The target was the GGDEF domain of SAV0746, an uncharacterized membrane protein from Staphylococcus aureus.

Target sequence (residues named without a prefix): QSIALLLIDIDGFKDVNDTYSHKSGDAVLKQMSQLLKNYVPNQFKIFRNGGEEFSVVIHNYSLDQSVKLAENIRSGVEKSSFHLPNKEVIKLSVSIGVGYLTDDDPKSQRKVFKDADDMVHVAKNQGRNKVMFNPI

Starting antibody Fv (heavy chain H:, light chain L:, each numbered sequentially): VH: EVQLVQSGAEVKKPGSSVKVSCKASGYIFLLYYISWVRQAPGQGLEWMGVINPFRDTTNYAQKFQGRVTITADESTSTAYMELSSLRSEDTAVYYCARGRLALEDDGRYWGQGTLVTVSS VL: NFMLTQPHSVSESPGKTVTISCTRSSGSIDDNDVQWYQQRPGSAPTTVIYENDKRPSGVPDRFSGSIDSSSNSASLTISGLKTEDEADYYCQSYKYPLTPSVFGGGTKLTVL

Structure prediction before any mutation:
Amino acid sequence: QSIALLLIDIDGFKDVNDTYSHKSGDAVLKQMSQLLKNYVPNQFKIFRNGGEEFSVVIHNYSLDQSVKLAENIRSGVEKSSFHLPNKEVIKLSVSIGVGYLTDDDPKSQRKVFKDADDMVHVAKNQGRNKVMFNPI
Amino acid sequence: EVQLVQSGAEVKKPGSSVKVSCKASGYIFLLYYISWVRQAPGQGLEWMGVINPFRDTTNYAQKFQGRVTITADESTSTAYMELSSLRSEDTAVYYCARGRLALEDDGRYWGQGTLVTVSS
Amino acid sequence: NFMLTQPHSVSESPGKTVTISCTRSSGSIDDNDVQWYQQRPGSAPTTVIYENDKRPSGVPDRFSGSIDSSSNSASLTISGLKTEDEADYYCQSYKYPLTPSVFGGGTKLTVL
Repeated sequence: QSIALLLIDIDGFKDVNDTYSHKSGDAVLKQMSQLLKNYVPNQFKIFRNGGEEFSVVIHNYSLDQSVKLAENIRSGVEKSSFHLPNKEVIKLSVSIGVGYLTDDDPKSQRKVFKDADDMVHVAKNQGRNKVMFNPI
Repeated sequence: EVQLVQSGAEVKKPGSSVKVSCKASGYIFLLYYISWVRQAPGQGLEWMGVINPFRDTTNYAQKFQGRVTITADESTSTAYMELSSLRSEDTAVYYCARGRLALEDDGRYWGQGTLVTVSS
Repeated sequence: NFMLTQPHSVSESPGKTVTISCTRSSGSIDDNDVQWYQQRPGSAPTTVIYENDKRPSGVPDRFSGSIDSSSNSASLTISGLKTEDEADYYCQSYKYPLTPSVFGGGTKLTVL
């Protein structure tokens, strides 16, 4: 059996808090939560890790299927408008890292987390608003 | 089937340290935060701190900053809380609790508690 | 850096309804989710309400939670009181995991 981890980081989230308010950041997080629920199949859990970071645990998808889901999320966020308490409408993007683990290494769950985290950093360093993963 | 099982009761002298363990089972350890809460006899619940086992990051209540250390060991799925420079007012039951990270998580799992008695 | 204030004790008869308040001292009660815990003597706390008004699986629907922005408070309401509801009740708030968490002082519920 396989596990994929999507680590999803909202690009420029600190700027939303700094420019508009913490209430505006909270509104973004709530809207992001709803967007993720719309794109992620309901059998998979969505986690809010802290601040601007979410994750999705995917079971029994291939790497290609998991990357496709991550890209659907990225694209869906990019197309969405975020409504702030002060009536302003803003656009945001996410950087997504994909980690992948097959059932022939079930004790290496730390590795799938580290791979996803490394890929988030790669996505950010390569211009944000993208999905990154290690090919198998 | 989620369980948090804590180490047994301890009696300590003032000025010493105590380290309480909290072994987790029935879920993926790295996905959930572990919080530590204490309760002195006849008193309410007091939050001490929290750890994210995945990021190995912690946050401590200001009251305990400098005296508390919370750690996690993924290989054994165990969180630890160490409190140093113990005083008689640190006598309490210490609880670990699984923190809520999933959007639809009920967040209801607590350890059984560990009584730490500080007496001379 | 805020406090949550609860009444020290409340009492009510079986079958009746009780409401336990939880008032936030500074900032808005709307800023952060409120949880409620039940603790019977000698036992660990258990969650009866999370995210202001949601019940964990297995908690009877006679337990309900609410927020009142005008009084800057949260409330736990228990209807159809049973003697088994006699316990200490704590409210708690935090913005997100890893933020400092604040507990109310606790309310002793007596069912007479």

Every structure and every effect on binding described here was computed, not measured.

The first candidate, H:D56R+H:E104D+L:D33Y, scored above the starting design and became the incumbent. H:E104 had only grazed K37, whereas the shorter H:D104 formed a salt bridge with it. L:Y33 brushed R48 from a previously idle position, and H:R56 brought a positive charge near R110, normally an unfavorable pairing. The salt bridge was a plausible source of the gain, though it was not tested alone.

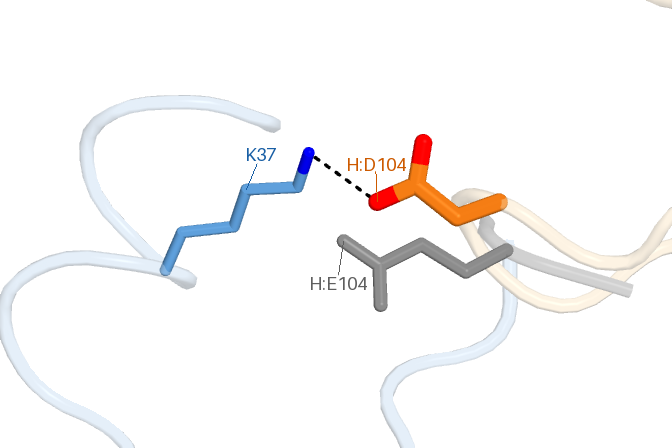
H:E104D beside K37, with the old side chain gray, the new one orange and the target blue. Dashes in these pictures mark polar contacts in a single prediction; the text follows the consensus of the predictions, so the two can differ.

H:L30F+H:Y33F+H:A102W gave a large predicted loss. In the incumbent, H:L30 lay against Q109, R110 and F113, H:Y33 hydrogen-bonded to the N49 backbone, and H:A102 rested on F47. The candidate could not be placed reliably, so its contacts were unknown. Crowding by the larger rings and removal of the tyrosine hydroxyl were both possible causes.

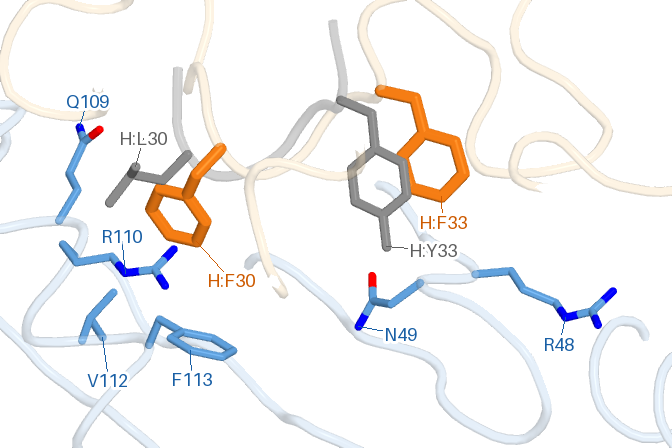
H:L30F and H:Y33F, with N49, Q109, R110 and F113.

H:L31I+H:G99P+H:L101V scored below the incumbent. H:I31 kept the leucine's contacts with F47 and F113 but lost V57. H:V101 gained a backbone hydrogen bond with R48, while H:P99, like the glycine, stayed clear of the target. Nearby, H:D104 switched from K37 to K45 and L:Y96 left R48, suggesting an unhelpful adjustment around CDR-H3.

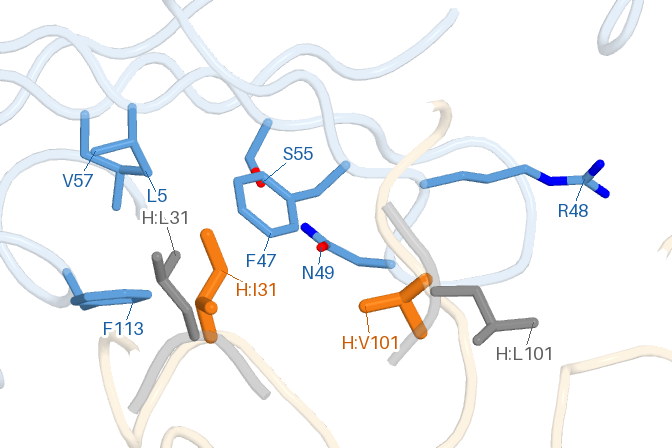
H:L31I and H:L101V, with F47, R48, V57 and F113.

H:I28N+H:L31F+H:R56Q+L:Y33A was predicted to weaken binding sharply. No dependable structure emerged to explain why. H:L31 had occupied the hydrophobic patch of F47, V57 and F113, with H:I28 at its edge, so a bulky ring and a polar amide may have suited that surface poorly. The other edits removed the charge near R110 and the ring near R48.

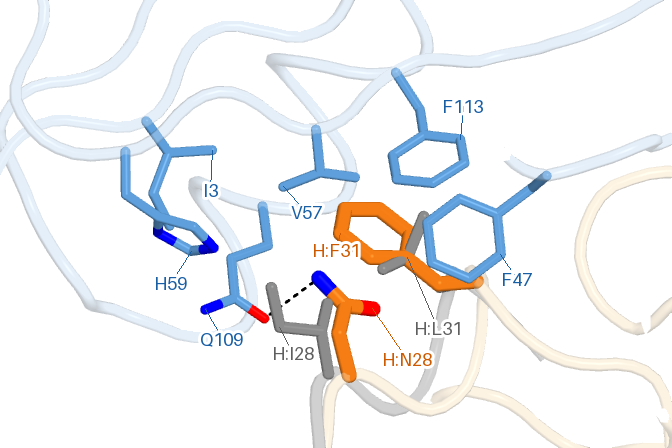
H:L31F and H:I28N, with I3, F47, V57 and F113.

H:L31I+H:L101V+L:D53N scored level with the incumbent and was not kept. This time H:I31 preserved the contacts with F47, V57 and F113. Where H:L101 had merely skimmed R48, H:V101 bonded to its backbone and leaned on F47. Position L:53 was outside the interface before and after. The added contacts, including a salt bridge from H:D105 to K45, brought no net benefit.

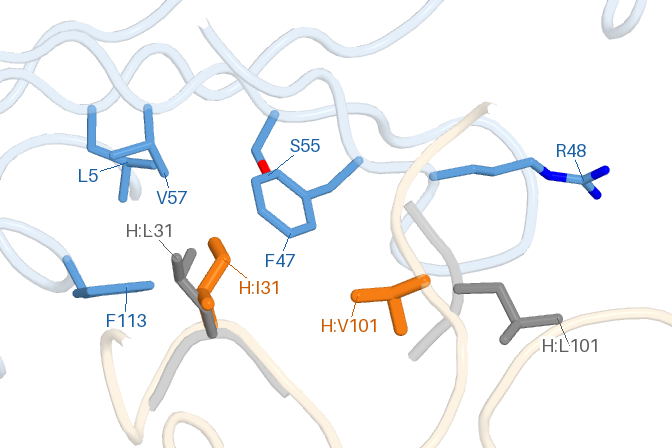
H:L31I and H:L101V near L5, F47, R48 and V57.

H:L31I+H:L101V+L:N32Y produced a large predicted gain and became the incumbent. H:I31 again covered the hydrophobic patch, and H:V101 again met F47 and the R48 backbone, a natural role for a strand-favoring residue. Since that pair had not helped with other partners, the comparison pointed toward L:N32Y. Yet neither L:N32 nor L:Y32 held a lasting target contact. Its neighbor L:D31 gained a salt bridge with K23, so the effect may have been indirect, through the shape of CDR-L1.

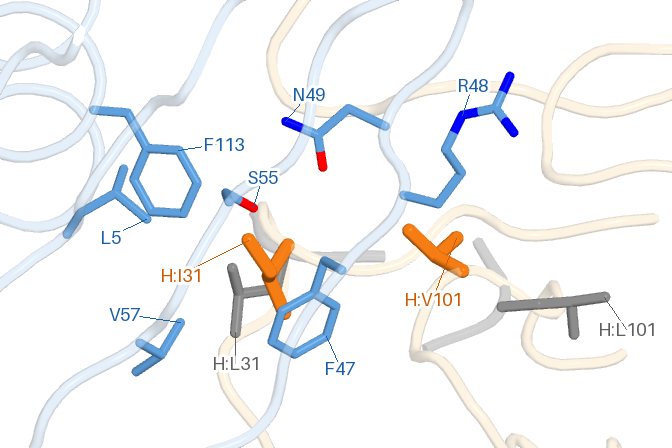
H:L31I and H:L101V among F47, R48, N49, V57 and F113.

H:Y33H+H:F54E+L:P97R probably scored below the incumbent and was set aside. H:H33 lost the hydrogen bond to N49. H:E54 kept the backbone bond to R110 but put a carboxylate against the nonpolar F113. L:R97 retained the proline's contact with G50 and added a salt bridge to D26 and a bond to the G51 backbone, perhaps offset by repulsion from nearby R48.

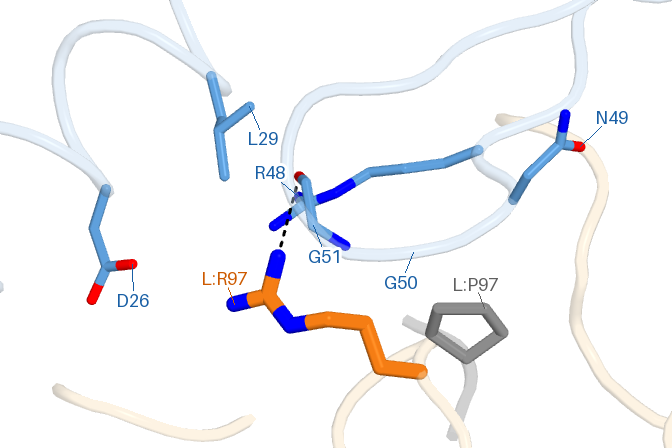
L:P97R, with D26, R48, G50 and G51.

H:I28M+H:R56W+H:L103E+L:K95N was predicted to destabilize the complex greatly. H:L103 had nestled among S33, K37 and I46, pairing its backbone with that of I46. H:E103 made polar bonds to S33 and K37 but gave up I46, apparently a poor exchange. L:N95 also lost the lysine's salt bridge with D26. H:M28 reached Q109 as well as F113, and H:W56 found no partner.

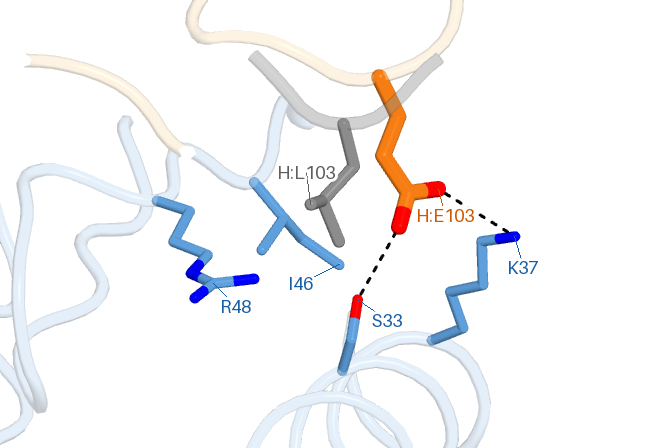
H:L103E, with S33, K37, I46 and R48.

A predicted loss followed from H:Y33L+H:F54H+H:R56Y. H:L33 had no polar side-chain group to maintain the bond to N49, and H:Y56 did not engage the target. H:H54 kept R110 and F113 while adding L7 and a hydrogen bond to D117. Those additions may have been outweighed by the change at H:33 and by lost hydrophobic contacts, H:I31 with V57 and H:V101 with F47.

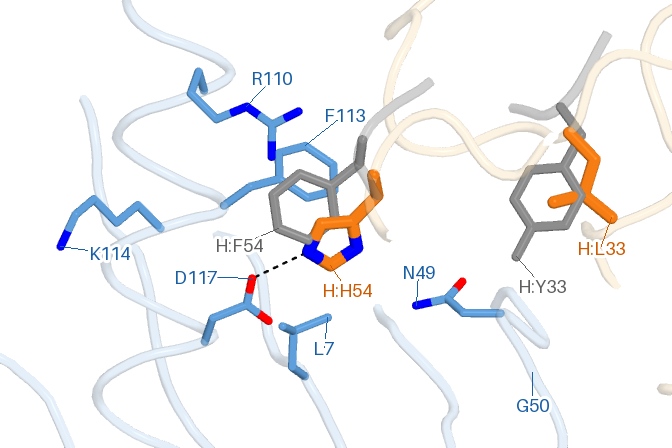
H:F54H and H:Y33L, with L7, N49, F113 and D117.

H:P53T+H:R108D+L:D53N left predicted binding about the same, and the incumbent stayed. H:T53 made the same bond to R110 as the proline, through the backbone, while the other edited positions remained off the target. H:F29 and H:L30 gained backbone bonds to Q109, but the light chain's salt bridges to K23 and D26 disappeared, possibly cancelling the benefit.

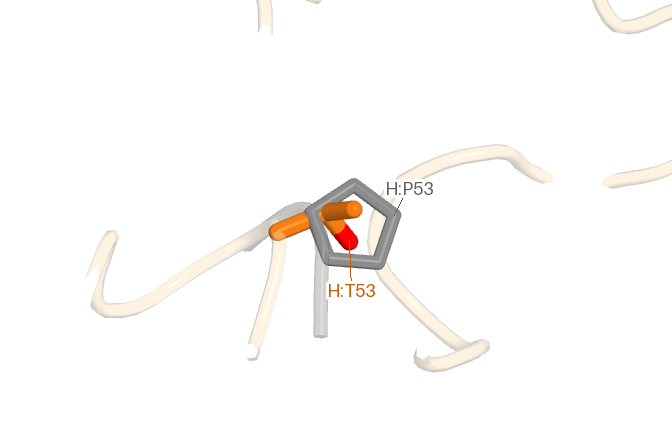
H:P53T, with no target residue near enough to show.

H:Y33H+H:R56D+H:V101L scored on a par with the incumbent and was not adopted. Here histidine preserved the tyrosine's hydrogen bond to the N49 backbone. H:L101 held the R48 backbone but let go of F47. H:D56 removed the like-charge pairing with R110 without forming a salt bridge, so reversing that charge offered no evident advantage.

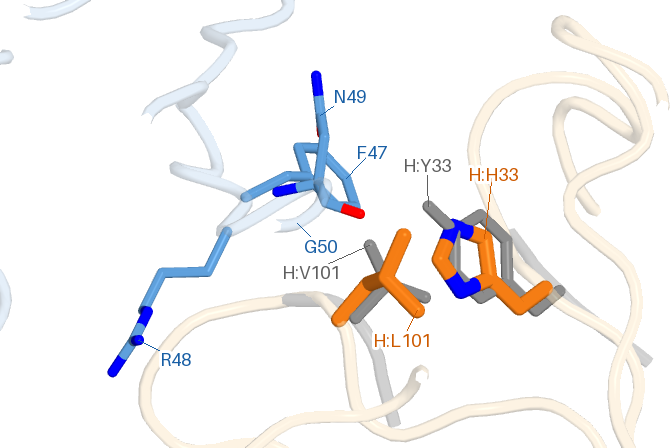
H:V101L and H:Y33H, with F47, R48, N49 and G50.

H:Y32V+H:V101Y+L:D30E+L:Y96Q scored far below the incumbent. H:Y101 spread across K45, I46 and F47, bonding to the backbone of I46 in place of R48. H:A102 lost F47 and H:Y33 lost its bond to N49, as though the ring had disturbed the fit along this strand. H:V32 still touched F47, but L:Q96 gave up R48. A new salt bridge from L:E30 to K23 did not rescue the candidate.

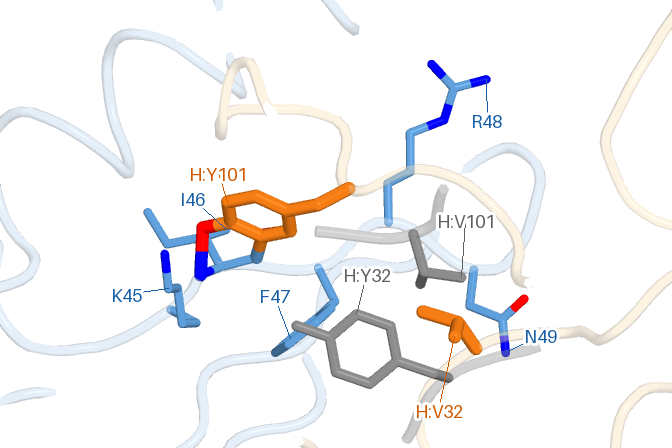
H:V101Y and H:Y32V, with K45, I46, F47 and R48.

H:L30F+H:I31M+H:L103Y was predicted to weaken binding. H:F30 kept the leucine's partners, and H:Y103 added R48 and the target's F54 to the existing ones. H:M31, however, traded F113 for a backbone bond to N49. H:I28 also left F113, H:Y33 lost its bond to N49, and H:R55 lost its salt bridge with D117. The larger side chains seemed to gain surface at their neighbors' expense.

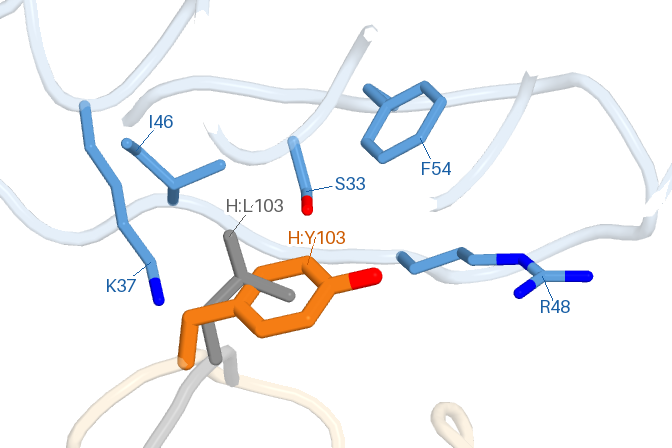
H:L103Y, with target residues S33, K37, I46, R48 and F54.

H:P53T+H:G99P+H:R108D+L:L98G was predicted to stabilize the complex and became the incumbent. H:T53 retained the backbone bond to R110, and the other edited sites had no persistent contacts before or after. Elsewhere, H:Y33 settled against N49, H:F54 reached K114 and H:D104 paired with K45, while L:D31 and L:K95 lost their salt bridges. H:P53T and H:R108D had appeared in a neutral candidate and H:G99P in a losing one, so no single edit could be credited. Exchanging prolines and glycines may have altered loop shape.

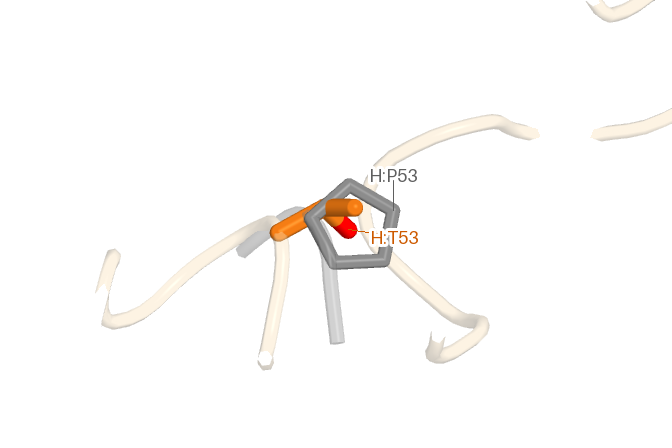
H:P53T, shown alone because no target residue lay close enough.

H:Y33H+H:R56G+H:V101L made no appreciable difference to predicted binding, leaving the incumbent in place. H:H33 kept the hydrogen bond to N49 but not the tyrosine's packing there, while H:L101 extended over R48 and N49 as well as F47. H:G56 removed the charge beside R110, and H:T53 lost its bond to that residue. These exchanges appeared to balance.

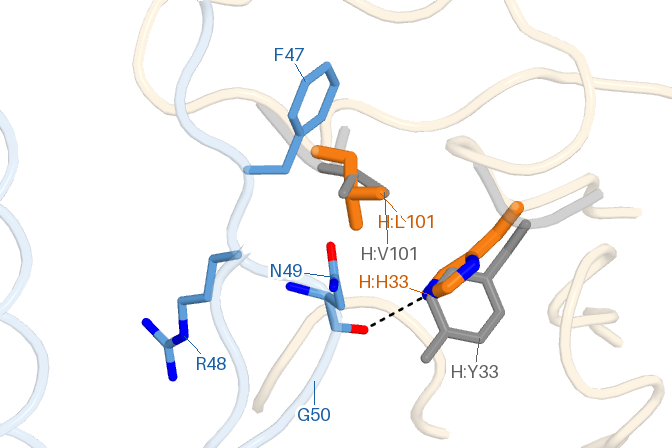
H:V101L and H:Y33H beside F47, R48, N49 and G50.

With H:L30I+H:I31M+H:A102M came a large predicted loss. H:I30 kept Q109 and F113 but lost R110. The methionines reached farther, H:M31 to V57 and H:M102 to K45, while H:I28 came away from V57 and F113. As with the earlier tryptophan, extra bulk at H:102 may have been hard to fit beside F47, though the accompanying edits left that uncertain.

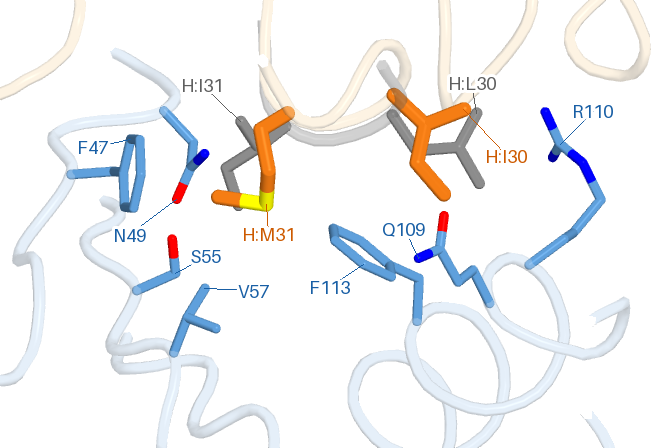
H:I31M and H:L30I, with F47, V57, Q109, R110 and F113.

H:I31M+H:D104E+L:D30H roughly tied with the incumbent and was not carried forward. H:M31 added V57 to F47 and F113 as H:I28 withdrew from V57. H:E104 maintained the salt bridge to K45, and L:H30 stayed against K23 without the aspartate's charge pairing. Methionine at H:31 thus looked tolerable, which shifted suspicion to its companions in the earlier losses.

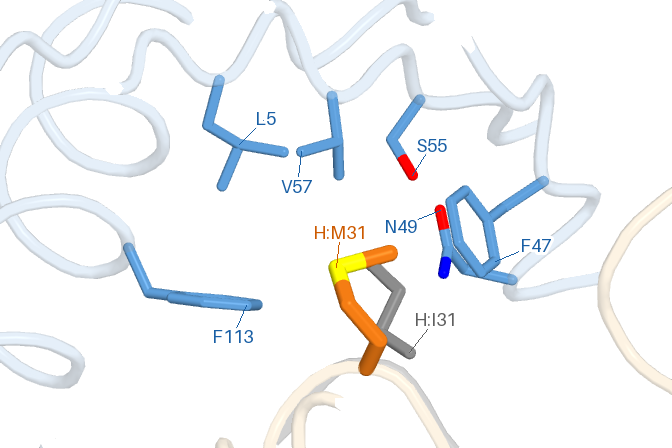
H:I31M, with L5, F47, V57 and F113.

H:T53W+H:F54L+H:A102L was predicted to destabilize the complex severely. H:W53 lost the backbone bond to R110, and H:L54 kept F113 but traded K114 and D117 for Q109. H:L102 still met F47. The binder shifted on the target, bringing H:Y27 onto V57 and the target's H59 and taking H:I28 off the hydrophobic patch. Added bulk at H:53 or H:102 could have forced the move.

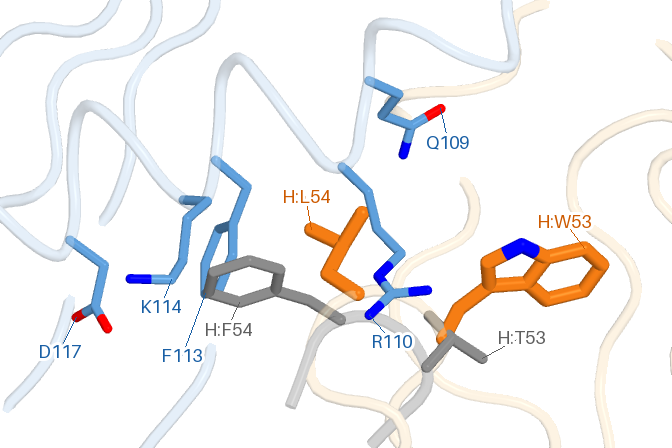
H:F54L and H:T53W, with Q109, R110, F113, K114 and D117.

H:F54L+H:R55K+H:D105W scored far below the incumbent. H:L54 again fell short of K114 and D117. H:R55 had bridged E53 and D117, whereas H:K55, lacking arginine's broad guanidinium group, paired only with D117. H:W105 lost the aspartate's faint contact with K45, and H:D104 turned from K45 to K37. Thinner contact from CDR-H2 was a plausible explanation.

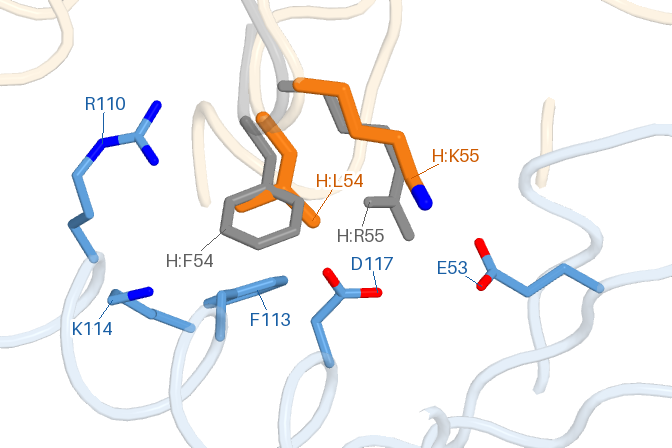
H:F54L and H:R55K, with E53, F113, K114 and D117.

The best design was the incumbent established by H:P53T+H:G99P+H:R108D+L:L98G. It scored far above the start, had a confidently modelled interface, and carried H:L31I+H:P53T+H:D56R+H:G99P+H:L101V+H:E104D+H:R108D+L:N32Y+L:D33Y+L:L98G.

Final sequence: VH: EVQLVQSGAEVKKPGSSVKVSCKASGYIFLIYYISWVRQAPGQGLEWMGVINTFRRTTNYAQKFQGRVTITADESTSTAYMELSSLRSEDTAVYYCARPRVALDDDGDYWGQGTLVTVSS VL: NFMLTQPHSVSESPGKTVTISCTRSSGSIDDYYVQWYQQRPGSAPTTVIYENDKRPSGVPDRFSGSIDSSSNSASLTISGLKTEDEADYYCQSYKYPGTPSVFGGGTKLTVL

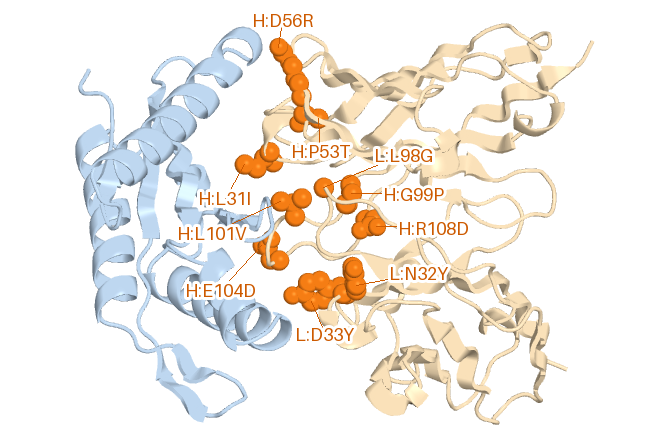
The final complex, with the target pale blue, the binder pale orange and side chains changed from the start as orange spheres.

Because edits came in groups, the preferences at single positions remained inferences. Over F47, V57 and F113, the predictions favored medium-sized hydrophobic side chains: isoleucine at H:28, leucine at H:30, and isoleucine or perhaps methionine at H:31. Along the strand from K45 to R48, they favored backbone pairing by CDR-H3, with valine or leucine at H:101, a small alanine at H:102, leucine at H:103, and an acid at H:104 within reach of K37 or K45. They also favored a hydrogen-bonding ring at H:33 for the N49 backbone, phenylalanine at H:54 against F113, and arginine at H:55 between E53 and D117. H:E74, never edited, paired with R110.

The changes to avoid, by these predictions, were enlarging H:102, putting aromatic rings at H:30, H:31, H:101 or H:103, and introducing an acid at H:103 or probably H:54. Extra salt bridges did not reliably compensate for disturbed packing. Loop positions outside the interface deserved attention too, since L:Y32, and later H:P99, H:D108 and L:G98, accompanied predicted gains without engaging the target themselves.